# Reading the interface of a minibinder against a nitrile hydratase beta subunit domain protein

The starting design was an 84-residue minibinder that met its target mainly through its second and third helices and the loop between them. The target was a nitrile hydratase beta subunit domain-containing protein from Saccharothrix. All structures and outcomes here are a model's predictions, plausible but untested by experiment.

Target sequence: MNELDERAPKPGAQPLWTEGEFANVMHLIAKEQAPRLFAIVEEYGEREDARVAGYGLAHPHHVDVNSVEGDFHLVSQSPERARQLFGISAGSRGVRTHLVWLTNLPEGDEGEG

Starting design: MPETPEEALERVEELASEYGEELAEALKKIFEVLAEDGNVELSEESIKQLVKYAFGNRIGKEADEELADAIAEAGKAYIELALQ

Binder helix 2 laid K29, I30, V33 and L34 against a greasy patch formed by target L74, L85 and I88. Binder E36 and D37 made salt bridges with target R81, while N39 held the backbone of target V75. On helix 3, S46, Q49, L50 and Y53 gathered around target F72, and A54, N57 and R58 followed the target from I88 onward. Each design was built on, and compared with, the best so far, called the incumbent.

## 1. D37Q

Binder D37 lay against target S76 and Q77, hydrogen-bonding to Q77 and pairing with R81. The design ranked far worse. Glutamine bonded to target S76 and the Q77 backbone, but the salt bridge vanished, as did binder contacts with target L74, V75 and R93. In this setting, the new bonds apparently could not repay those losses.

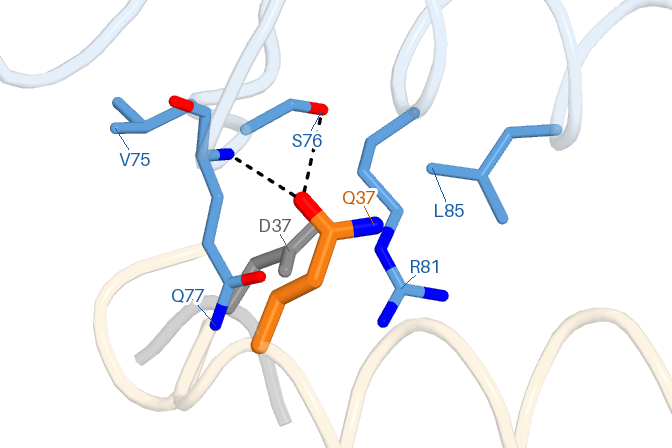
D37Q near target S76, Q77 and R81, with the old side chain gray, the new one orange and target residues blue. Only one of the repeated predictions is pictured each time, with dashes for its possible hydrogen bonds; only those that persist from model to model count as bonds in the text.

## 2. D37H, L50F, Y53F

Binder D37 paired with target R81, L50 touched target F72 and L85, and Y53 met target F72, F86 and S89 while bonding to target E42. This design came out far behind in the prediction, with no reliable placement on the target. It removed a charge and a hydroxyl while adding bulk, and any of these could have mattered.

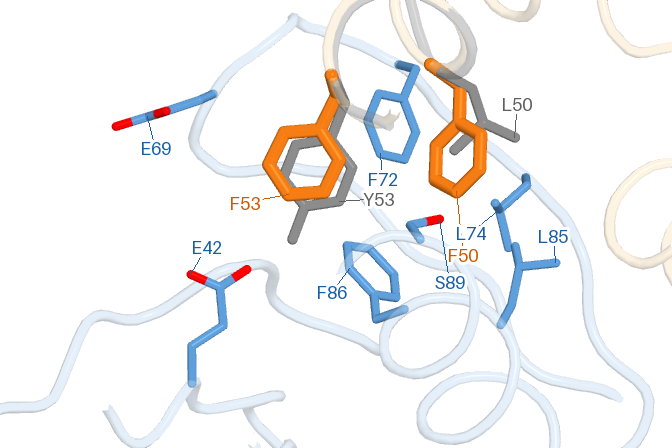
Y53F and L50F laid onto the incumbent's pose, near target E42, F72, L85 and F86.

## 3. E22R, E36V, R58K

Binder E22 grazed target S92, E36 paired with target R81, and R58 rested on target G91 while bonding to the I88 backbone. The result ranked far worse. R22 stayed peripheral, V36 could form no salt bridge, and K58 found no lasting partner. Giving up both polar anchors probably hurt.

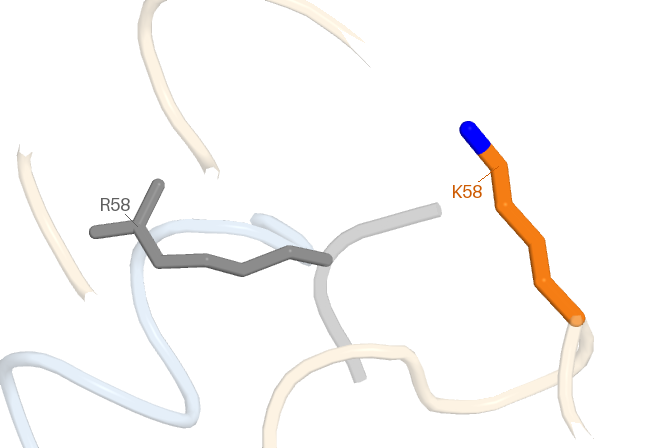
R58K, with the old binder laid onto the new pose and no target residue close enough to draw.

## 4. A26E, I30M, R58N

Binder A26 only brushed target I88, I30 sat against target I88 and S89, and R58 held the I88 backbone. The prediction put this design far behind. E26 reached target I88 and S92, and N58 bonded to the S89 backbone, but M30 made only faint contact. New hydrogen bonds may have been poor compensation for looser packing.

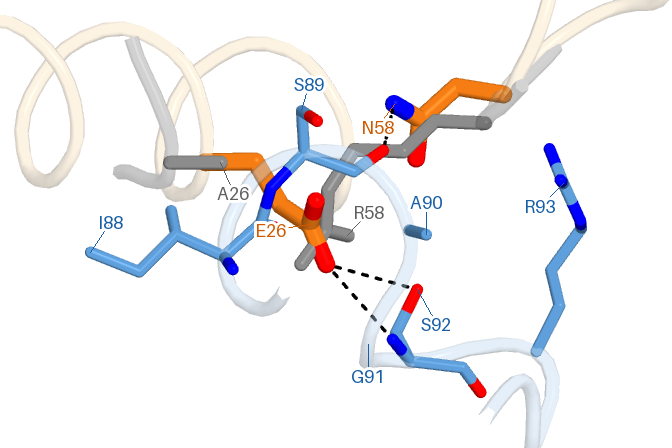
R58N and A26E beside target I88, S89 and S92.

## 5. Q49R

Binder Q49 leaned on target G70 and F72. With arginine there, the design ranked worse. R49 gained a salt bridge and a backbone hydrogen bond with target D71, but left F72. Covering that ring was probably worth more than an exposed charge pair, for which water competes.

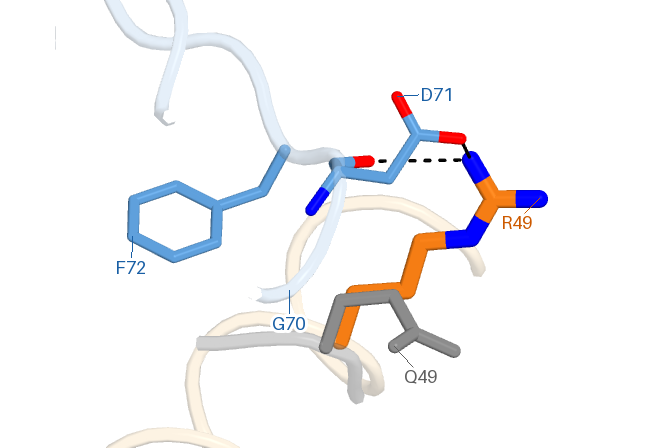
Q49R near target G70, D71 and F72.

## 6. R58Y

Binder R58 bonded to the backbone of target I88 and lay over G91. This design came out ahead in the prediction and became the incumbent. Tyrosine kept both interactions. Binder N57 traded its bond to target R93 for one to the S89 backbone, while Y53 lost target F86 and A54 lost S89. The contacts did not clearly explain the gain, though a rigid ring may cover glycine's exposed backbone better than a flexible arginine.

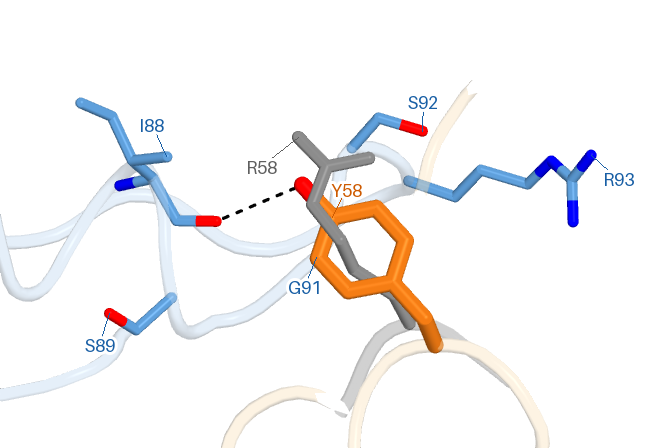
R58Y beside target I88, S89 and G91.

## 7. E22Y, Y58H

In the new incumbent, binder E22 bonded to target S92 and paired with R93, while Y58 met target I88 and G91. The design ranked worse. H58 preserved tyrosine's contacts, but Y22 merely skimmed R93. Either the lost polar interactions or the smaller ring at 58 could have been responsible.

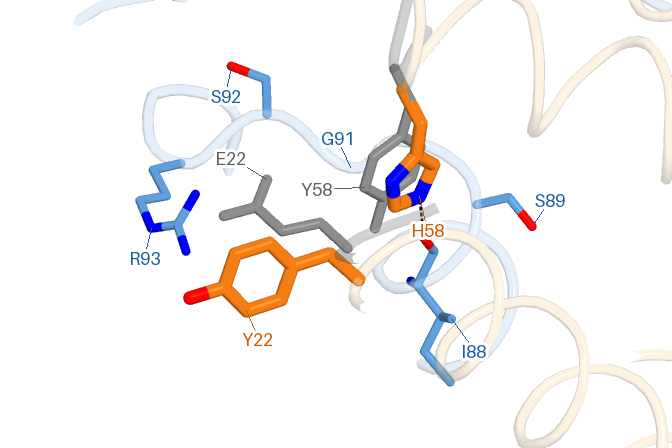
Y58H and E22Y near target I88, G91, S92 and R93.

## 8. A26I

Binder A26 sat just within reach of target I88. Isoleucine left the design behind in the prediction, even though it made fuller contact with I88. The contacts offered no explanation, but alanine's small size and strong preference for helices may have suited this spot.

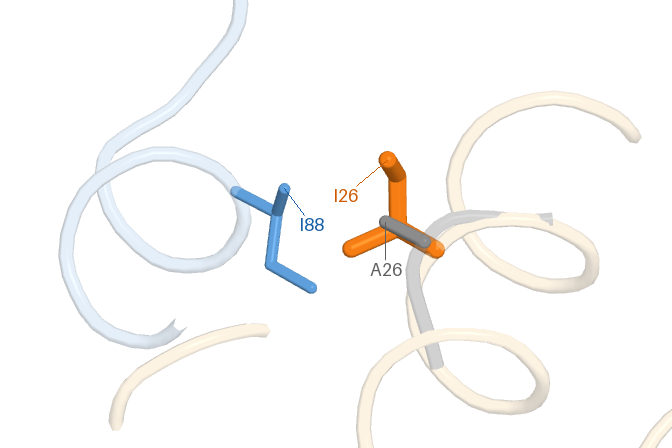
A26I next to target I88.

## 9. D37Q, S46Q

Binder D37 still touched target S76 and Q77 and paired with R81, and S46 rested against target F72. The design ranked better, and both changes were carried forward. Q37 bonded to target S76 and the Q77 backbone, while Q46 only grazed target H73 and V75. Binder V40 gained target V75 and S76, and V33 gained Q84, although some helix 2 contacts lapsed.

D37Q alone had fared far worse in design 1, so its value seemed to depend on S46Q, Y58 or both, perhaps through a differently seated loop.

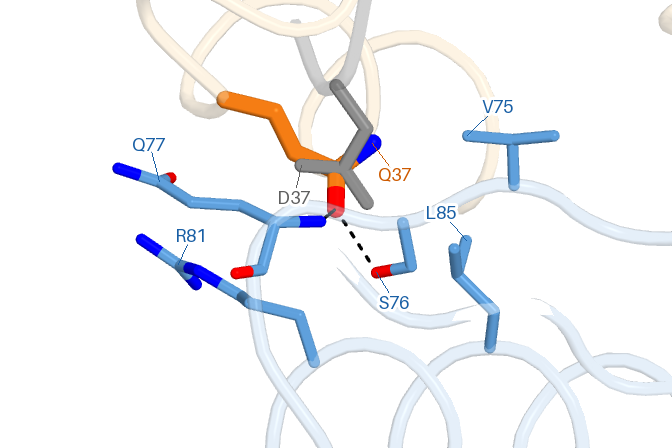
D37Q near target V75, S76, Q77 and R81.

## 10. A26E, Y58F

Binder A26 lightly touched target I88, and Y58 covered target S89 and G91 while bonding to the I88 backbone. The design fell far behind in the prediction, and the model could not place it with confidence. Phenylalanine lacks tyrosine's hydroxyl, but A26E had also featured in design 4, so the loss could not be pinned on either change.

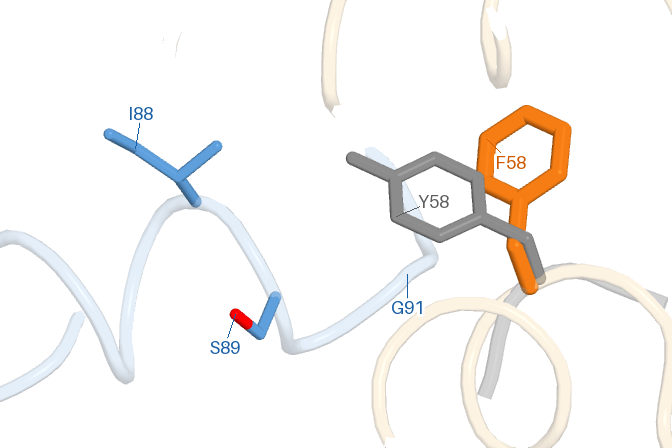
Y58F laid onto the incumbent's pose, beside target I88, S89 and G91.

## 11. K29E, G38P, L42Y

Binder K29 lay against target I88, G38 brushed target Q77, and L42 touched target V75. This combination ranked better and became the incumbent. Y42 kept the V75 contact and added a hydrogen bond to its backbone, while E29 and P38 touched what their predecessors had. Binder I30 regained target L85 and E36 settled against R81, though Q37 lost its bond to S76. The new backbone bond and a loop stiffened by proline were both plausible contributors.

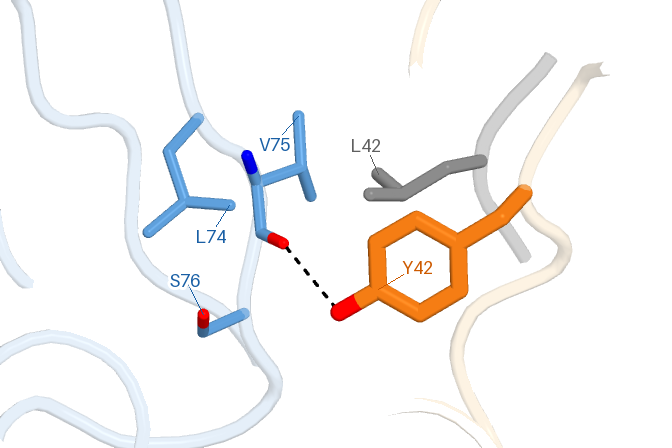
L42Y beside target L74, V75 and S76.

## 12. E22Q, V40N, Y53R

Binder E22 was marginally in touch with target S92, V40 spanned target V75 to Q77, and Y53 nestled among target S67, F72, F86 and S89. The design ranked far worse. Q22 reached target R93, and R53 bonded to S89 and the F86 backbone, but N40 nearly left the surface and binder Y42 lost its bond to V75. A loosened loop and a charge among aromatic rings were likely costs.

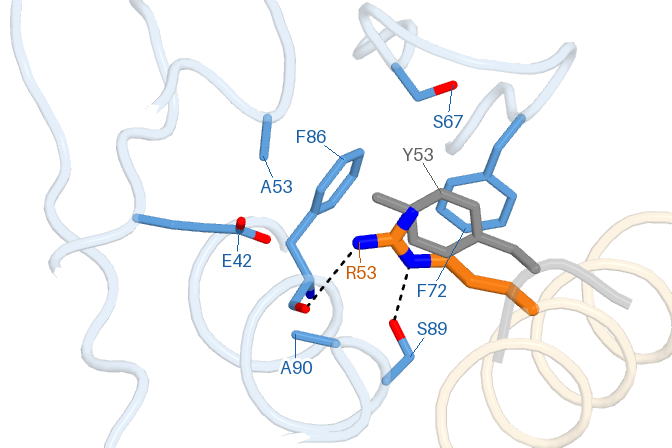
Y53R among target S67, F72, F86 and S89.

## 13. Y42W, L50F

Binder Y42 held target V75 and its backbone, and L50 touched target F72. The design came out about level in the prediction, so the incumbent stayed. W42 reproduced tyrosine's interactions, and F50 extended to target L74 and L85. Both sites seemed to accept larger rings, at least together, without a net gain.

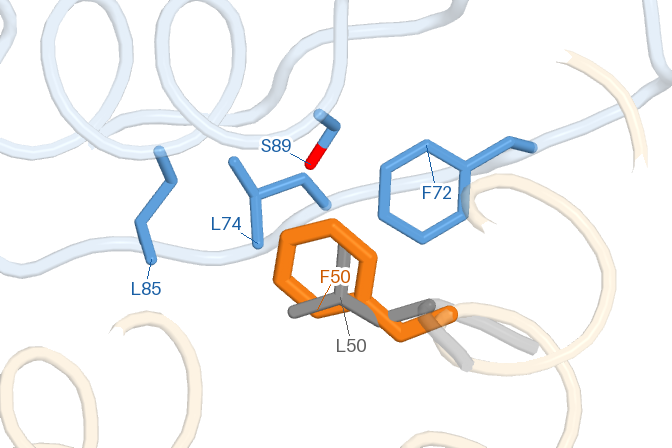
L50F near target F72, L74 and L85.

## 14. V33N, Q49I

Binder V33 sat against target Q84 and L85, and Q49 against target F72. The pair of changes ranked worse. N33 bonded to Q84 and still touched L85, and I49 stayed on F72, but binder V40 lost target Q77 and Y53 lost S67. A polar amide may have been a poor neighbour for L85.

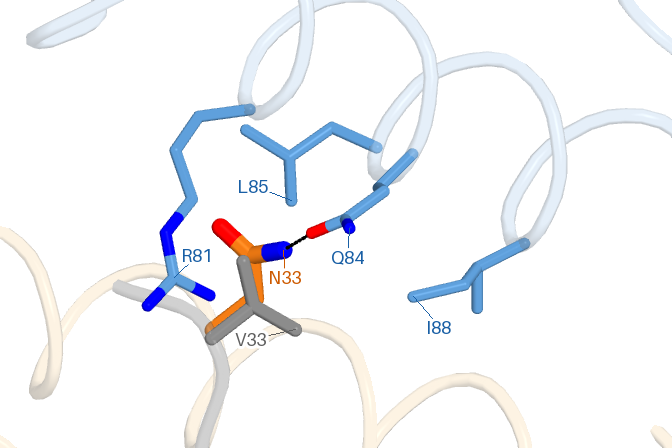
V33N beside target Q84 and L85.

## 15. I30L, E36R, L50K

Binder I30 touched target L85 and I88, E36 paired with target R81, and L50 met target F72. The design came out far behind in the prediction, with no dependable binding arrangement. Arginine at 36 would face a like charge, and lysine at 50 would bring a charge into a greasy patch, so either could have been disruptive.

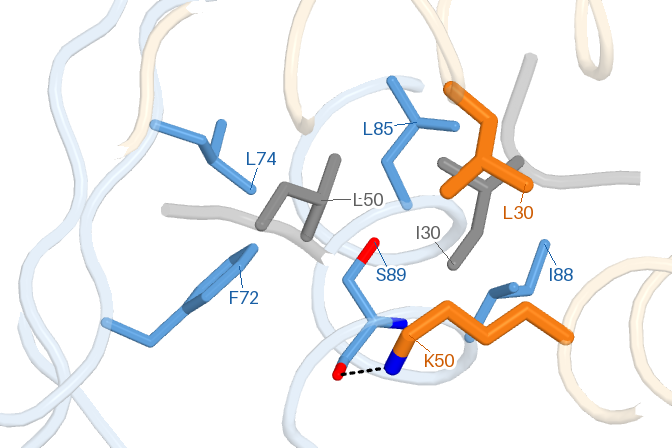
I30L and L50K near target F72, L85 and I88.

## 16. A26L, Q37V, Y53L

Binder A26 skimmed target I88, Q37 lay along target S76, Q77 and R81 with a bond to the Q77 backbone, and Y53 sat between target F72 and F86. This design ranked far worse, and its position on the target was uncertain. Losing both a hydrogen-bonding side chain and an aromatic ring may have removed too much support.

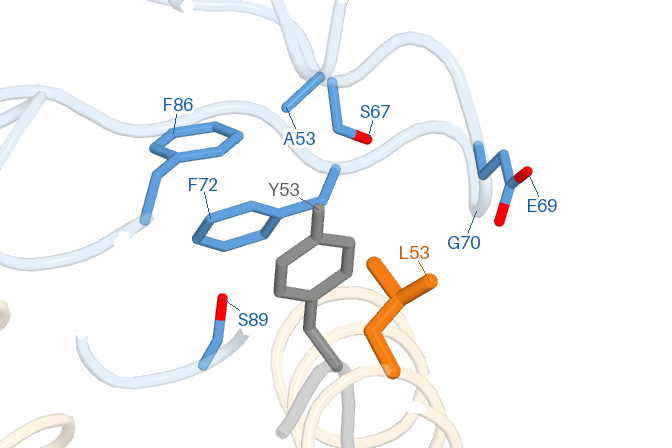
Y53L among target S67, F72, F86 and S89.

## 17. V40Y, L50V

Binder V40 lay across target V75, S76 and Q77, and L50 against target F72. The prediction placed the design behind. Y40 retained only V75, while V50 still reached F72. Binder Q37 and Q49 gained hydrogen bonds to target S76 and the H73 backbone, respectively, but these may not have offset a poorer fit at 40 or the shorter side chain at 50.

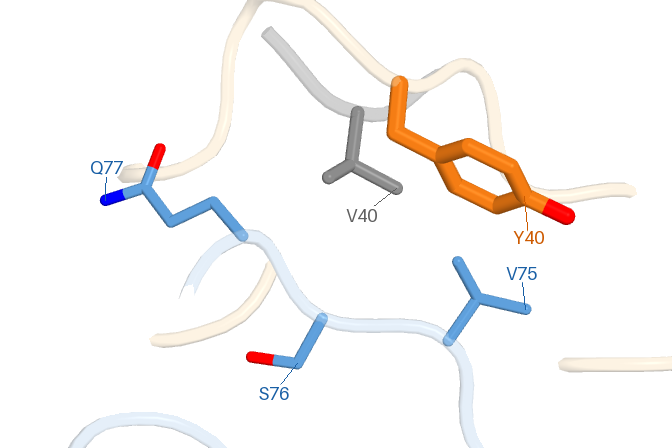
V40Y beside target V75, S76 and Q77.

## 18. A26I, E29I, V33F

Binder A26 grazed target I88, E29 rested on it, and V33 met target Q84 and L85. The design ranked far worse, and the model settled on no trustworthy complex. A26I had already hurt alone, and more bulk along the same helix face may have crowded the target helix.

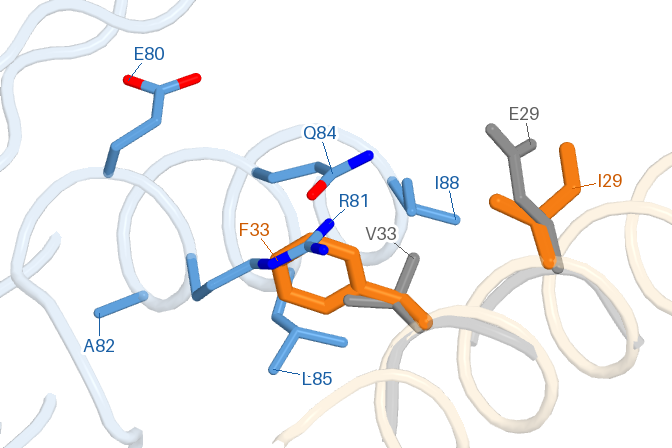
V33F and E29I laid onto the incumbent's pose, near target Q84, L85 and I88.

## 19. A26V, N39Q, A54P

Binder A26 and N39 had only slight contact with target I88 and Q77, respectively, while A54 sat against target S89. The design came out far behind in the prediction. Q39 gained a backbone hydrogen bond with Q77, V26 remained marginal, P54 drew away from S89, and binder Y53 lost target S67. Proline interrupts a helix's hydrogen bonding, which made A54P a natural suspect.

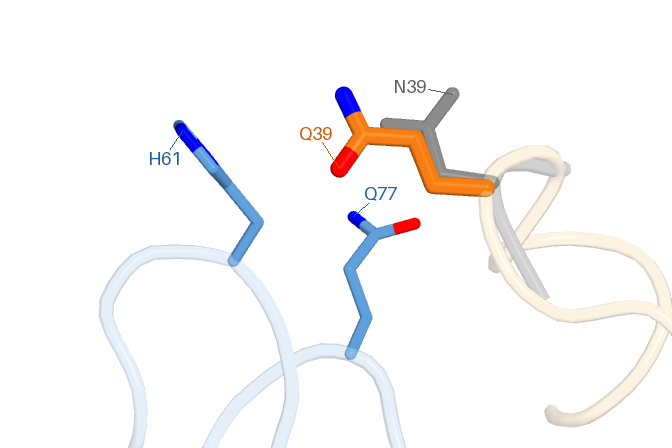
N39Q near target H61 and Q77.

## The final design and what the target wants

Design 11 was the best overall. It carried K29E, D37Q, G38P, L42Y, S46Q and R58Y, ranked far better than the start, and had a confidently predicted interface.

Final design: MPETPEEALERVEELASEYGEELAEALKEIFEVLAEQPNVEYSEEQIKQLVKYAFGNYIGKEADEELADAIAEAGKAYIELALQ

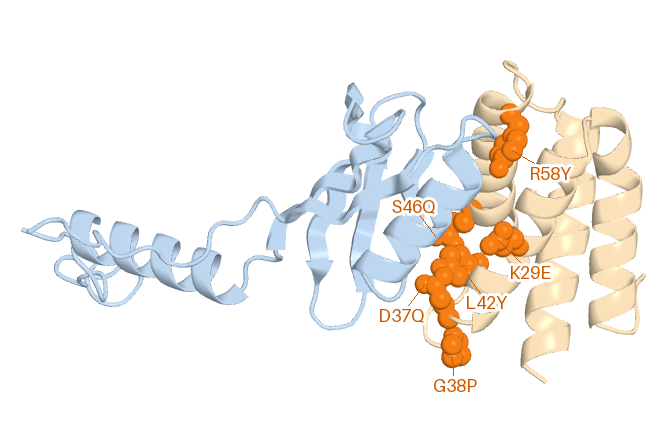
The final complex, with the target pale blue, the binder pale orange and side chains that differ from the start as orange spheres.

The predictions favored a snug nonpolar centre: binder I30, V33 and L34 against target L85 and I88, and L50 and an aromatic Y53 around target F72 and F86, with Q49 also covering F72. Around that centre, they favored an acidic residue at binder 36 facing target R81, a compact valine at 40, and side chains able to bond to exposed target backbone. These were tyrosine at 58 for I88, tyrosine or perhaps tryptophan at 42 for V75 and, in the right surroundings, glutamine at 37 for Q77.

The predictions went against enlarging binder A26, trading the F72 contact at 49 for a salt bridge, putting polar or charged residues into the centre, and placing proline in helix 3. Only the first two were supported by isolated changes, so the others are less certain. Extra contacts alone did not reliably improve a design, and one change could fare very differently depending on its neighbours.